# A minibinder interface, substitution by substitution

The target is the peptide/nickel transport system ATP-binding protein from Actinomycetes.

Target sequence: MSGPGGLSDEPGERGAEPLLRGRGLTRTFTLPRRSPFQPGPVRHALVDADLDVGAGESVALIGESGSGKSTLVRLLLALDSPSAGSVTFDGRPVAPGRAAGLRWFRRQTGVVLQDPYSSLDPRMLVGDTVAEPLRHLGVPGDHPAMVGDVLERVGLARGDAERWPHELSGGQRQRVALARAVVHGPRLLVGDEPMSALDVTVRAQILGLLQELRDDLGLSLLLVSHDIGLVQHLADRVAVLRDGSIVEQGATDDVLRRPRHPYTRSLVAAVPTID

Starting minibinder, 72 residues: MDYELTDDEKENLYILFHTGSVKPSEESKKLFSKLRNYDEITYKEAKDFFDKQGSEEEKEIFENIIKENREE

Predicted starting complex, target first:
Amino acid sequence: MSGPGGLSDEPGERGAEPLLRGRGLTRTFTLPRRSPFQPGPVRHALVDADLDVGAGESVALIGESGSGKSTLVRLLLALDSPSAGSVTFDGRPVAPGRAAGLRWFRRQTGVVLQDPYSSLDPRMLVGDTVAEPLRHLGVPGDHPAMVGDVLERVGLARGDAERWPHELSGGQRQRVALARAVVHGPRLLVGDEPMSALDVTVRAQILGLLQELRDDLGLSLLLVSHDIGLVQHLADRVAVLRDGSIVEQGATDDVLRRPRHPYTRSLVAAVPTID
Amino acid sequence: MDYELTDDEKENLYILFHTGSVKPSEESKKLFSKLRNYDEITYKEAKDFFDKQGSEEEKEIFENIIKENREE
């Protein structure tokens, strides 16, 4: 009944704790040597990055390719060790280590990442694909019923569990990917360019679905996107990443309508705004 | 020394694959399918793939995943 972590027993006396918290996140890589007499150059992929995602909050991470977005996501998901800084989830430290020791965290997170193969495995029924996280994470319960329930949540029919991937449209395949990402009941959904492979009309449908899933399931969202128009409609807060640094962050309207940093102004100015 | 990856290692590599810059290819699709299905994959098989297709950052992260999982 109590939440995870060492929280106080008395409600209202605890400070607001973000669900996901990254502090001072720094990541450096040593590149191959160009000379035997010199150390390899160092790439600073992230420099002192702070990012929070509150319970039920949607946060977007934007920036150009190579700005450090994927590096930050990998640190937040404990796939990689920061060179400095730390990550907590619901007050509990999260760090790479034995992969089995991260299963509690993997149960709390769903991932829909940029994937040129976001097509379904053609050798698997839809229902088998959606059930994979339940089996791997050892989630108790009636798996076929859970699959059916989540398929309905993403706007598909329970009977779609018996279909093959080639019988689905691109939008239906994306709905299956979302179903797979949330079937195990995570509190945080991480999307890395989750709609980049979809045409404009399908993107609007998936945007609406993400809003419904957020509202219905109480999900927190961390979205990596270069589509500022999409971010405008889905994110509560925006963090702008350039050359490994978060150069600006705040409420979506503040960052997008009244950008303070020149880079943010440049990104926003390049986006045609309709209505 | 070659050895079979654990399912938990496959899960972490699955996430690395998805966050990576790996380009579509027949080899990429085969590895993705094996990671997704938790099929048998050896360390050498995965390493050979990331050595050929992965960025320098992804190669380092790959080795750290294996090292962290195999240490105390």
């Amino acid at each position: 009944m109590s939440g995870p972590g060492g929280l106080s027993d008395e409600p209202g006396e605890r400070g607001a704790e973000p669900l996901l918290r990254g502090r001072g996140l720094t990541r450096t890589f040593t590149l191959p040597r160009r000379s035997p007499f010199q150390p390899g150059p160092v790439r600073h992929a992230l420099v002192d990055a702070d990012l929070d995602v509150g319970a039920g909050e949607s946060v977007a991470l934007i920036g150009e390719s190579g700005s450090g977005k994927s590096t930050l996501v990998r640190l937040l998901l404990a796939l990689d060790s920061p060179s400095a800084g730390s990550v907590t989830f619901d007050g509990r430290p999260v760090a790479p280590g034995r992969a089995a020791g991260l299963r509690w965290f993997r149960r709390q997170t769903g991932v829909v990442l940029q994937d040129p193969y976001s097509s379904l495995d053609p050798r698997m029924l839809v229902g088998d694909t959606v059930a994979e996280p339940l089996r791997h994470l050892g989630v108790p319960g009636d798996h076929p019923a859970m699959v059916g329930d989540v398929l309905e949540r993403v706007g598909l029919a329970r009977g779609d569990a018996e279909r093959w991937p080639h019988e689905l449209s691109g939008g239906q395949r994306q709905r299956v990917a979302l179903a797979r990402a949330v079937v195990h009941g995570p509190r945080l959904l991480v999307g890395d360019e989750p709609m980049s492979a979809l045409d404009v009309t399908v993107r609007a449908q998936i945007l609406g679905l993400l809003q419904e899933l957020r509202d219905d399931l109480g999900l927190s969202l961390l979205l990596v996107s270069h589509d500022i128009g999409l971010v405008q409609h889905l994110a509560d807060r925006v963090a702008v990443l350039r050359d490994g640094s978060i150069v600006e962050q705040g409420a979506t309207d503040d960052v997008l309508r009244r950008p303070r940093h020149p880079y943010t102004r440049s990104l926003v100015a390049a986006v045609p705004t309709i209505d | 020394m070659d050895y079979e990856l654990t399912d938990d290692e496959k899960e972490n590599l699955y996430i690395l694959f998805h966050t990576g810059s790996v380009k579509p290819s027949e080899e990429s699709k085969k590895l993705f399918s094996k990671l997704r299905n938790y099929d048998e994959i050896t360390y050498k098989e995965a390493k050979d793939f990331f050595d050929k297709q992965g960025s320098e950052e992804e190669k380092e992260i790959f080795e750290n995943i294996i090292k962290e999982n195999r240490e105390e």

All structures and binding changes here are computational predictions, unconfirmed by measurement.

## Helices 1 and 4

The predicted effect of H18L, in the binder's helix 1, is that binding gets much stronger. H18 rests against target L113, whereas the leucine only grazes target V111, L113, Y117 and R180. Elsewhere, binder D8 gains a hydrogen bond to the backbone of target A99, and binder N12 and Y14 settle against target A99 and E132, respectively. Removing a polar ring from a largely hydrophobic spot may let the whole helix seat better. H18L is carried forward.

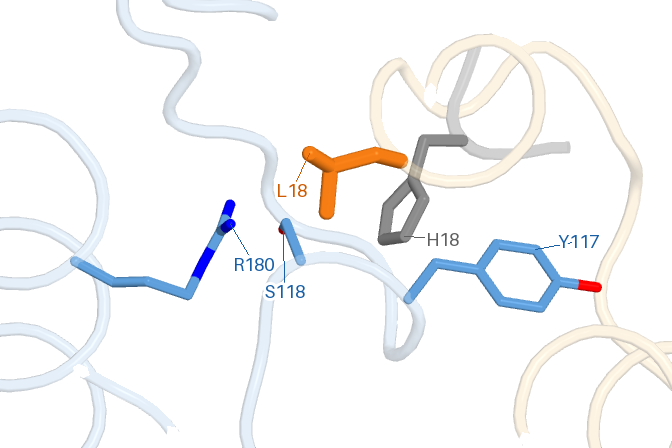
H18L near target Y117, S118 and R180, with the old binder laid onto the new pose, the old side chain gray, the new one orange and target residues blue. Here and below, any dashes link polar atoms that lie close in one sampled model; the text goes by what most predictions agree on, which may be fewer bonds.

Swapping in E68Y, in helix 4, is predicted to make the design a stronger binder. The glutamate only brushes target S81, P96, G97 and R98. The tyrosine lies against the last three and makes a backbone hydrogen bond to R98. A broad ring probably covers this target loop better than a flexible acid does. E68Y joins the running best.

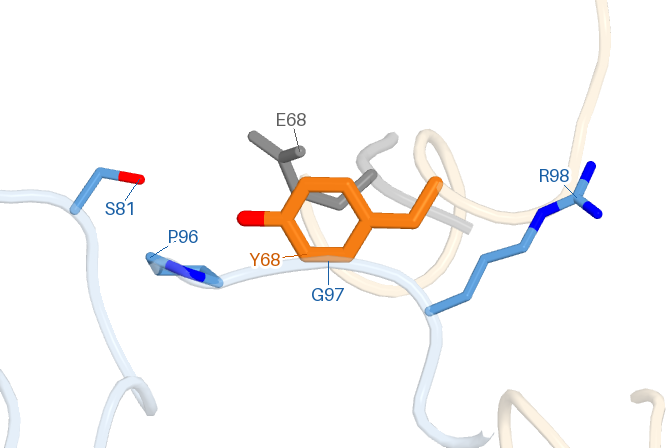
E68Y beside target S81, P96, G97 and R98.

Introduced together into the running best, I15A, S55N and E58L produce a predicted gain in binding. In helix 1, I15 presses on target L79 and R106, which the alanine hardly reaches. Binder positions 55, in a loop, and 58, in helix 4, have no lasting target contact before or after. Binder N12 gains a hydrogen bond to target R106, and binder E57 a salt bridge to target R74. The smaller alanine might give R106 room, but no substitution can be credited alone. All three are kept.

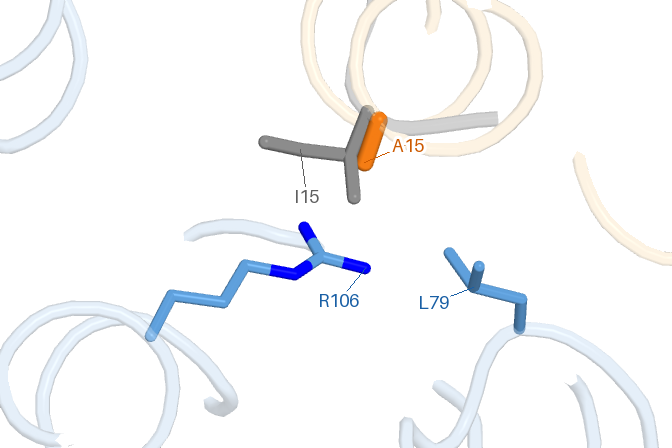
I15A with target L79 and R106.

## Helix 2 and the surrounding contacts

The modelled grip of the S33R variant on the target neither tightens nor loosens appreciably. In helix 2, the serine skims target D121, while the arginine sits near the like charge of target R123. It finds no acidic partner, which may be why its extra reach brings nothing. S33 stays.

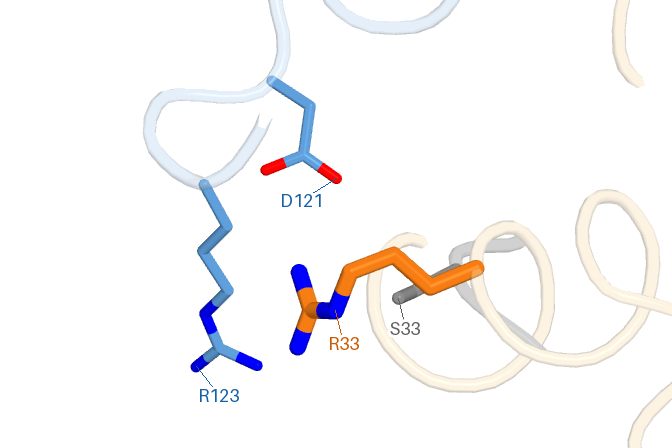
S33R near target D121 and R123.

The computed effect of N12D, F32Y and N55E on binding, judged against the running best, is a large reduction. In helix 1, N12 hydrogen bonds to target R106 and the backbone of target G97, but aspartate keeps only the packing against target A99. Binder D8 also loses its hydrogen bonds to the target backbone. In helix 2, residue 32 trades packing against target Y117 for a hydrogen bond to target R180, while binder residue 55 still has no steady partner. Either disturbed patch could contribute, and the variant is dropped.

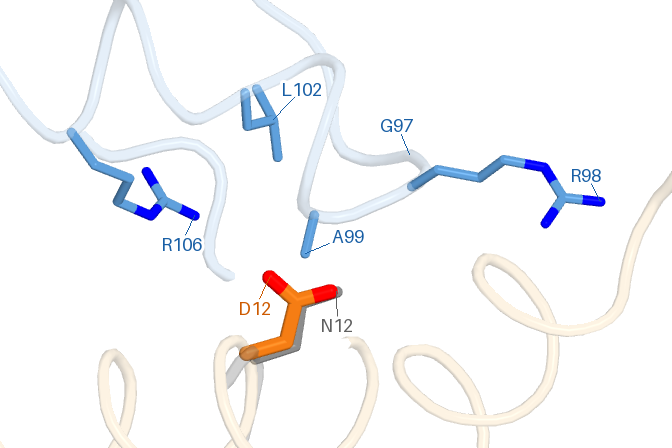
N12D among target G97, R98, A99, L102 and R106.

With K23I, R36E and E60M, binding is predicted to get weaker. R36, in helix 2, forms a salt bridge with target E132; glutamate instead brings a negative charge close to target D121 and E132. In helix 4, M60 gives up the salt bridge to target R27 and lies against target F29 and L31. Binder loop residue 23 only grazes target Y117 either way. Repulsion at position 36 is a plausible cause, though it is not isolated here. None is kept.

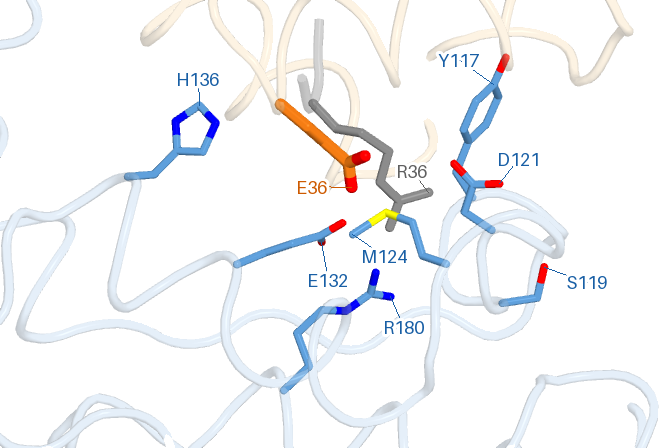
R36E with target residues including D121, M124, E132, H136 and R180.

Swapping in V22A, E56D and E60D is expected to leave about as good a binder. Binder loop residue 22 loses a faint contact with target Y117, and in helix 4 the shorter D56 withdraws from target P32. Binder D60 retains the salt bridge to target R27, but leaves target F29 and sits near the acidic target D80. These losses seem minor, or are offset by new packing from binder A15 and E57. The running best is unchanged.

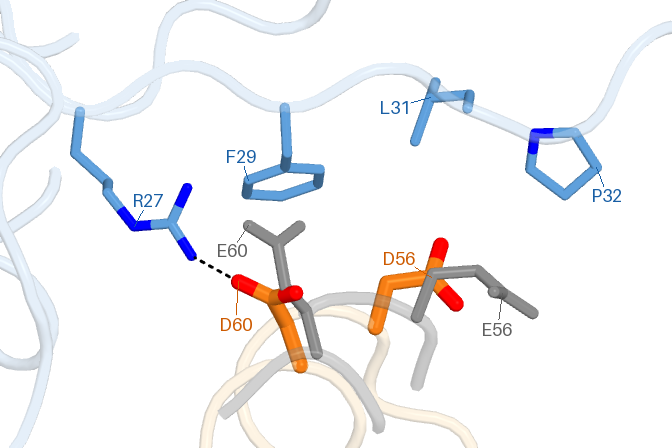
E60D and E56D beside target R27, F29, L31 and P32.

## Along the face of helix 1

Introduced into the running best, D8W, V22W and F32I produce a predicted loss in binding. Binder D8 hydrogen bonds to the backbone of target A99 and A100. Tryptophan bonds to the backbone of target G97 instead and spreads over target R98, A99, L102, R103 and R106. Binder W22 finds no steady partner, and binder I32 loses the phenylalanine's packing against target Y117. The pose shifts, and binder N12 loses its hold on target G97 and A99, so the added bulk may disrupt more than it supplies. The variant is set aside.

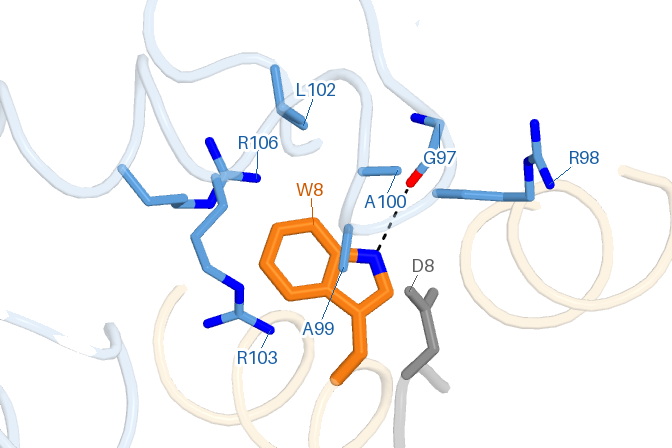
D8W with target G97, R98, A99, A100, L102, R103 and R106.

With N12D alone, the binder's predicted grip on the target loosens. The hydrogen bonds to target G97 and R106 vanish again, as do those from binder D8 to the target backbone, although D8 gains a salt bridge with target R103. Asparagine can donate a hydrogen bond to a backbone carbonyl and charged aspartate cannot, which probably explains why such similar shapes are not interchangeable. N12 stays.

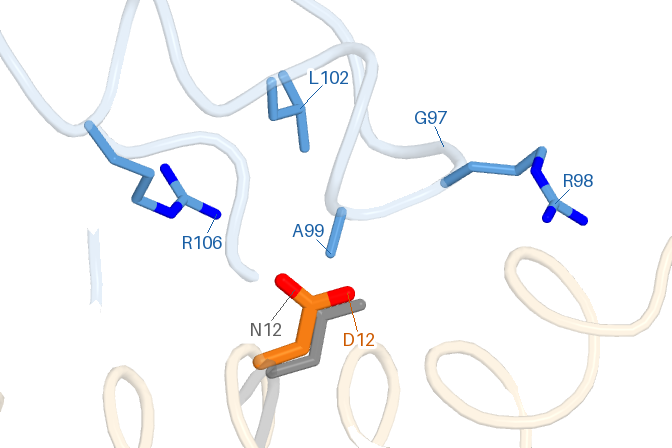
N12D beside target G97, R98, A99, L102 and R106.

Judged against the running best, the computed effect of F17Q on binding is a large reduction. This helix 1 phenylalanine rests on target Y117, whereas glutamine loses that contact and merely brushes target L113. A flexible polar amide is presumably a poor replacement for packing between aromatic rings. F17 is retained.

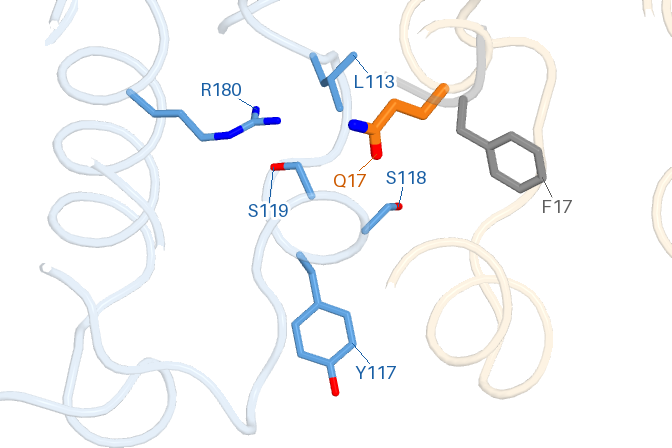
F17Q near target L113, Y117, S118, S119 and R180.

## Glutamates on helices 4 and 1

The expected effect of E57V is that binding gets neither stronger nor weaker. In helix 4, E57 forms salt bridges with target R43 and R74 and leans on target F29; valine preserves only the packing. Salt bridges can be worth little overall when water solvates the separate charges well, as may be the case here. The running best keeps E57.

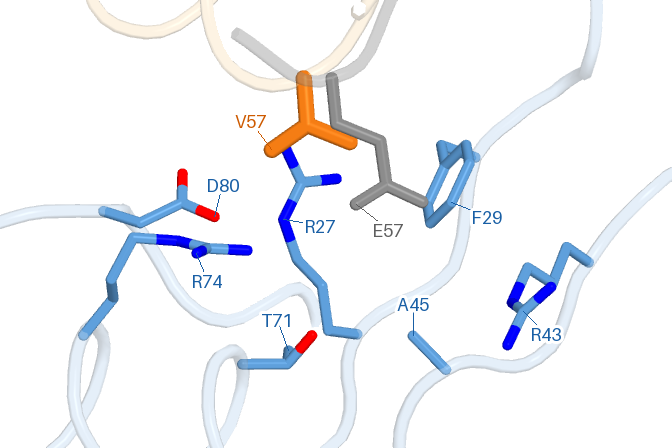
E57V with target residues including F29, R43 and R74.

Swapping in E11Y, in helix 1, is predicted to leave a much weaker binder. The glutamate sits against target A99, while the tyrosine lies on target R106, H136 and L137. Binder L16 and L18 gain packing, but binder D8 loses its hydrogen bonds to the backbone of target A99 and A100. The ring may unsettle this end of the helix despite making new contacts. It is not adopted.

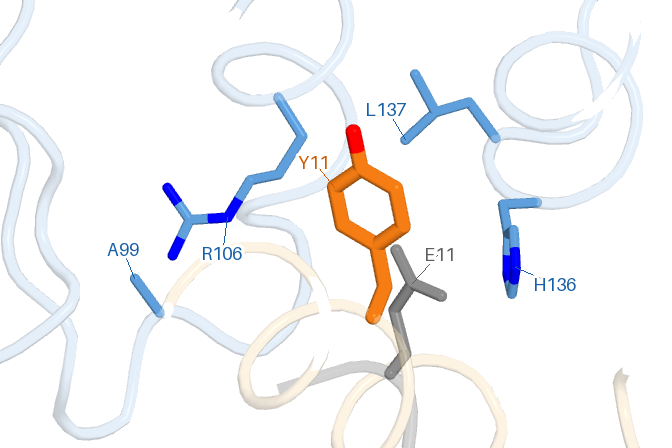
E11Y among target A99, R106, H136 and L137.

Placed in the running best, E11L produces a large computed loss in binding. Leucine keeps the contact with target A99 and adds target H136, yet hydrogen bonds from binder N12 to target R106 and from binder Y38 to target H136 disappear. Both replacements at position 11 remove a negative charge near target R106, which could matter, but the glutamate's own modest contact does not explain so large an effect. E11 stays.

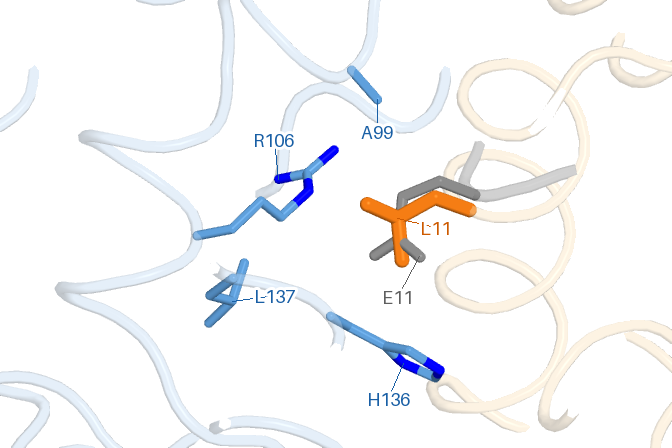
E11L among target A99, R106, H136 and L137.

## Polar contacts across the helices

The modelled grip of the R36Y variant loosens. Tyrosine at this helix 2 position preserves the packing against target M124 and E132 and the backbone hydrogen bond to target H136, and adds one to target R135. The salt bridge to E132 is gone, however, as it is with R36E. This suggests that a positive charge suits the site even with target R180 nearby. R36 is retained.

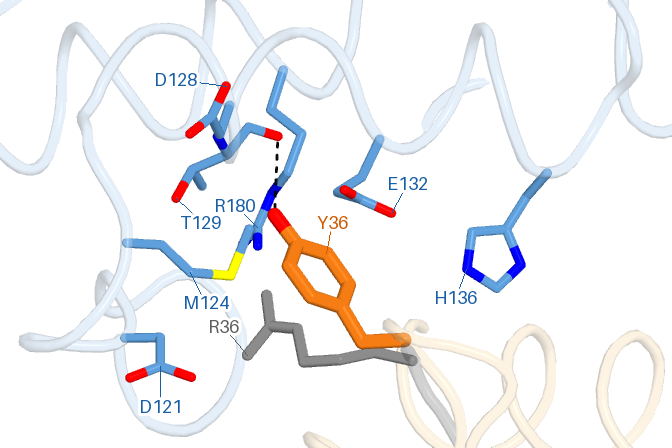
R36Y with target residues including M124, E132, H136 and R180.

The predicted effect of E60H on binding, compared with the running best, is neutral. In helix 4, histidine replaces the salt bridge to target R27 with a hydrogen bond and no longer rests on target F29. Together with the variant containing E60D, this suggests a position that accepts several polar side chains. E60 stays.

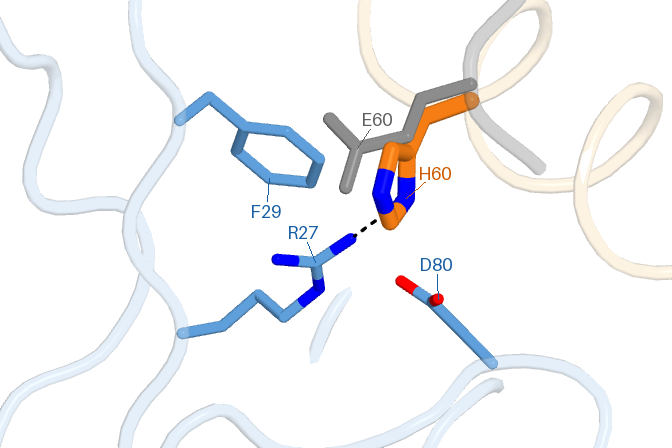
E60H near target R27, F29 and D80.

The expected effect of N12D, A15Q and F32Y together is that binding gets weaker. Binder Q15 reaches target R106 more fully than alanine does, and binder Y32 keeps the packing against target Y117 while bonding to its backbone. However, binder positions 12 and 8 lose the same hydrogen bonds as in every variant containing N12D. That substitution could account for the result, leaving the separate effects of the other two unknown. None is carried forward.

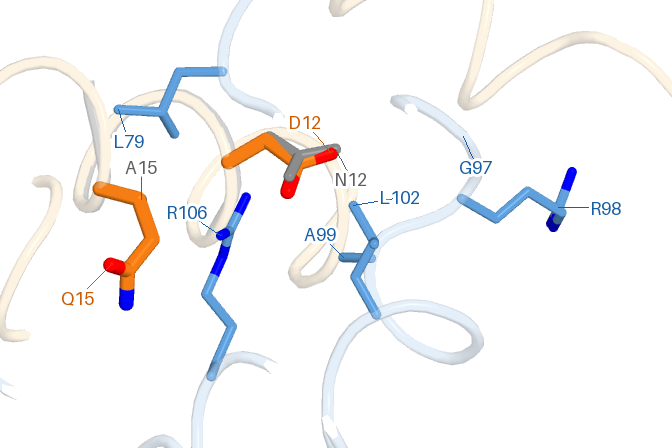
N12D and A15Q beside target L79, G97, R98, A99, L102 and R106.

## The whole interface

The overall best design carries I15A, H18L, S55N, E58L and E68Y. It is predicted to bind much more strongly than the starting design, and its interface is modelled with confidence.

Final sequence: MDYELTDDEKENLYALFLTGSVKPSEESKKLFSKLRNYDEITYKEAKDFFDKQGNEELKEIFENIIKYNREE

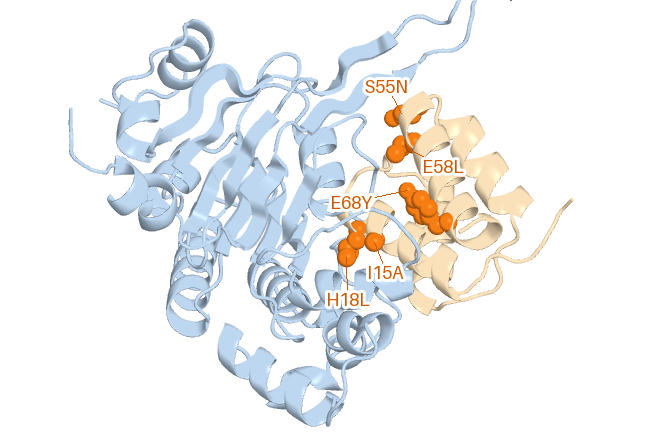
The final complex, with the target pale blue, the binder pale orange and side chains that differ from the start as orange spheres.

The predictions favor an interface carried largely by binder helix 1: glutamate at 11, asparagine at 12 to bond with target G97 and R106, phenylalanine at 17 against target Y117, and leucine rather than histidine at 18. Beyond that helix, they favor arginine at 36 opposite target E132 and tyrosine at 68 over the target loop from P96 to R98. Binder D8, A15 and F32 also belong to the favored arrangement, though the evidence for them comes only from combined substitutions.

Binder positions 33, 57 and 60 appear more tolerant. The models disfavor aspartate at 12, tyrosine or leucine at 11, a polar amide at 17 and loss of the positive charge at 36. They also argue against extra packing that comes at the expense of the hydrogen bonds between helix 1 and the target backbone from G97 to A100.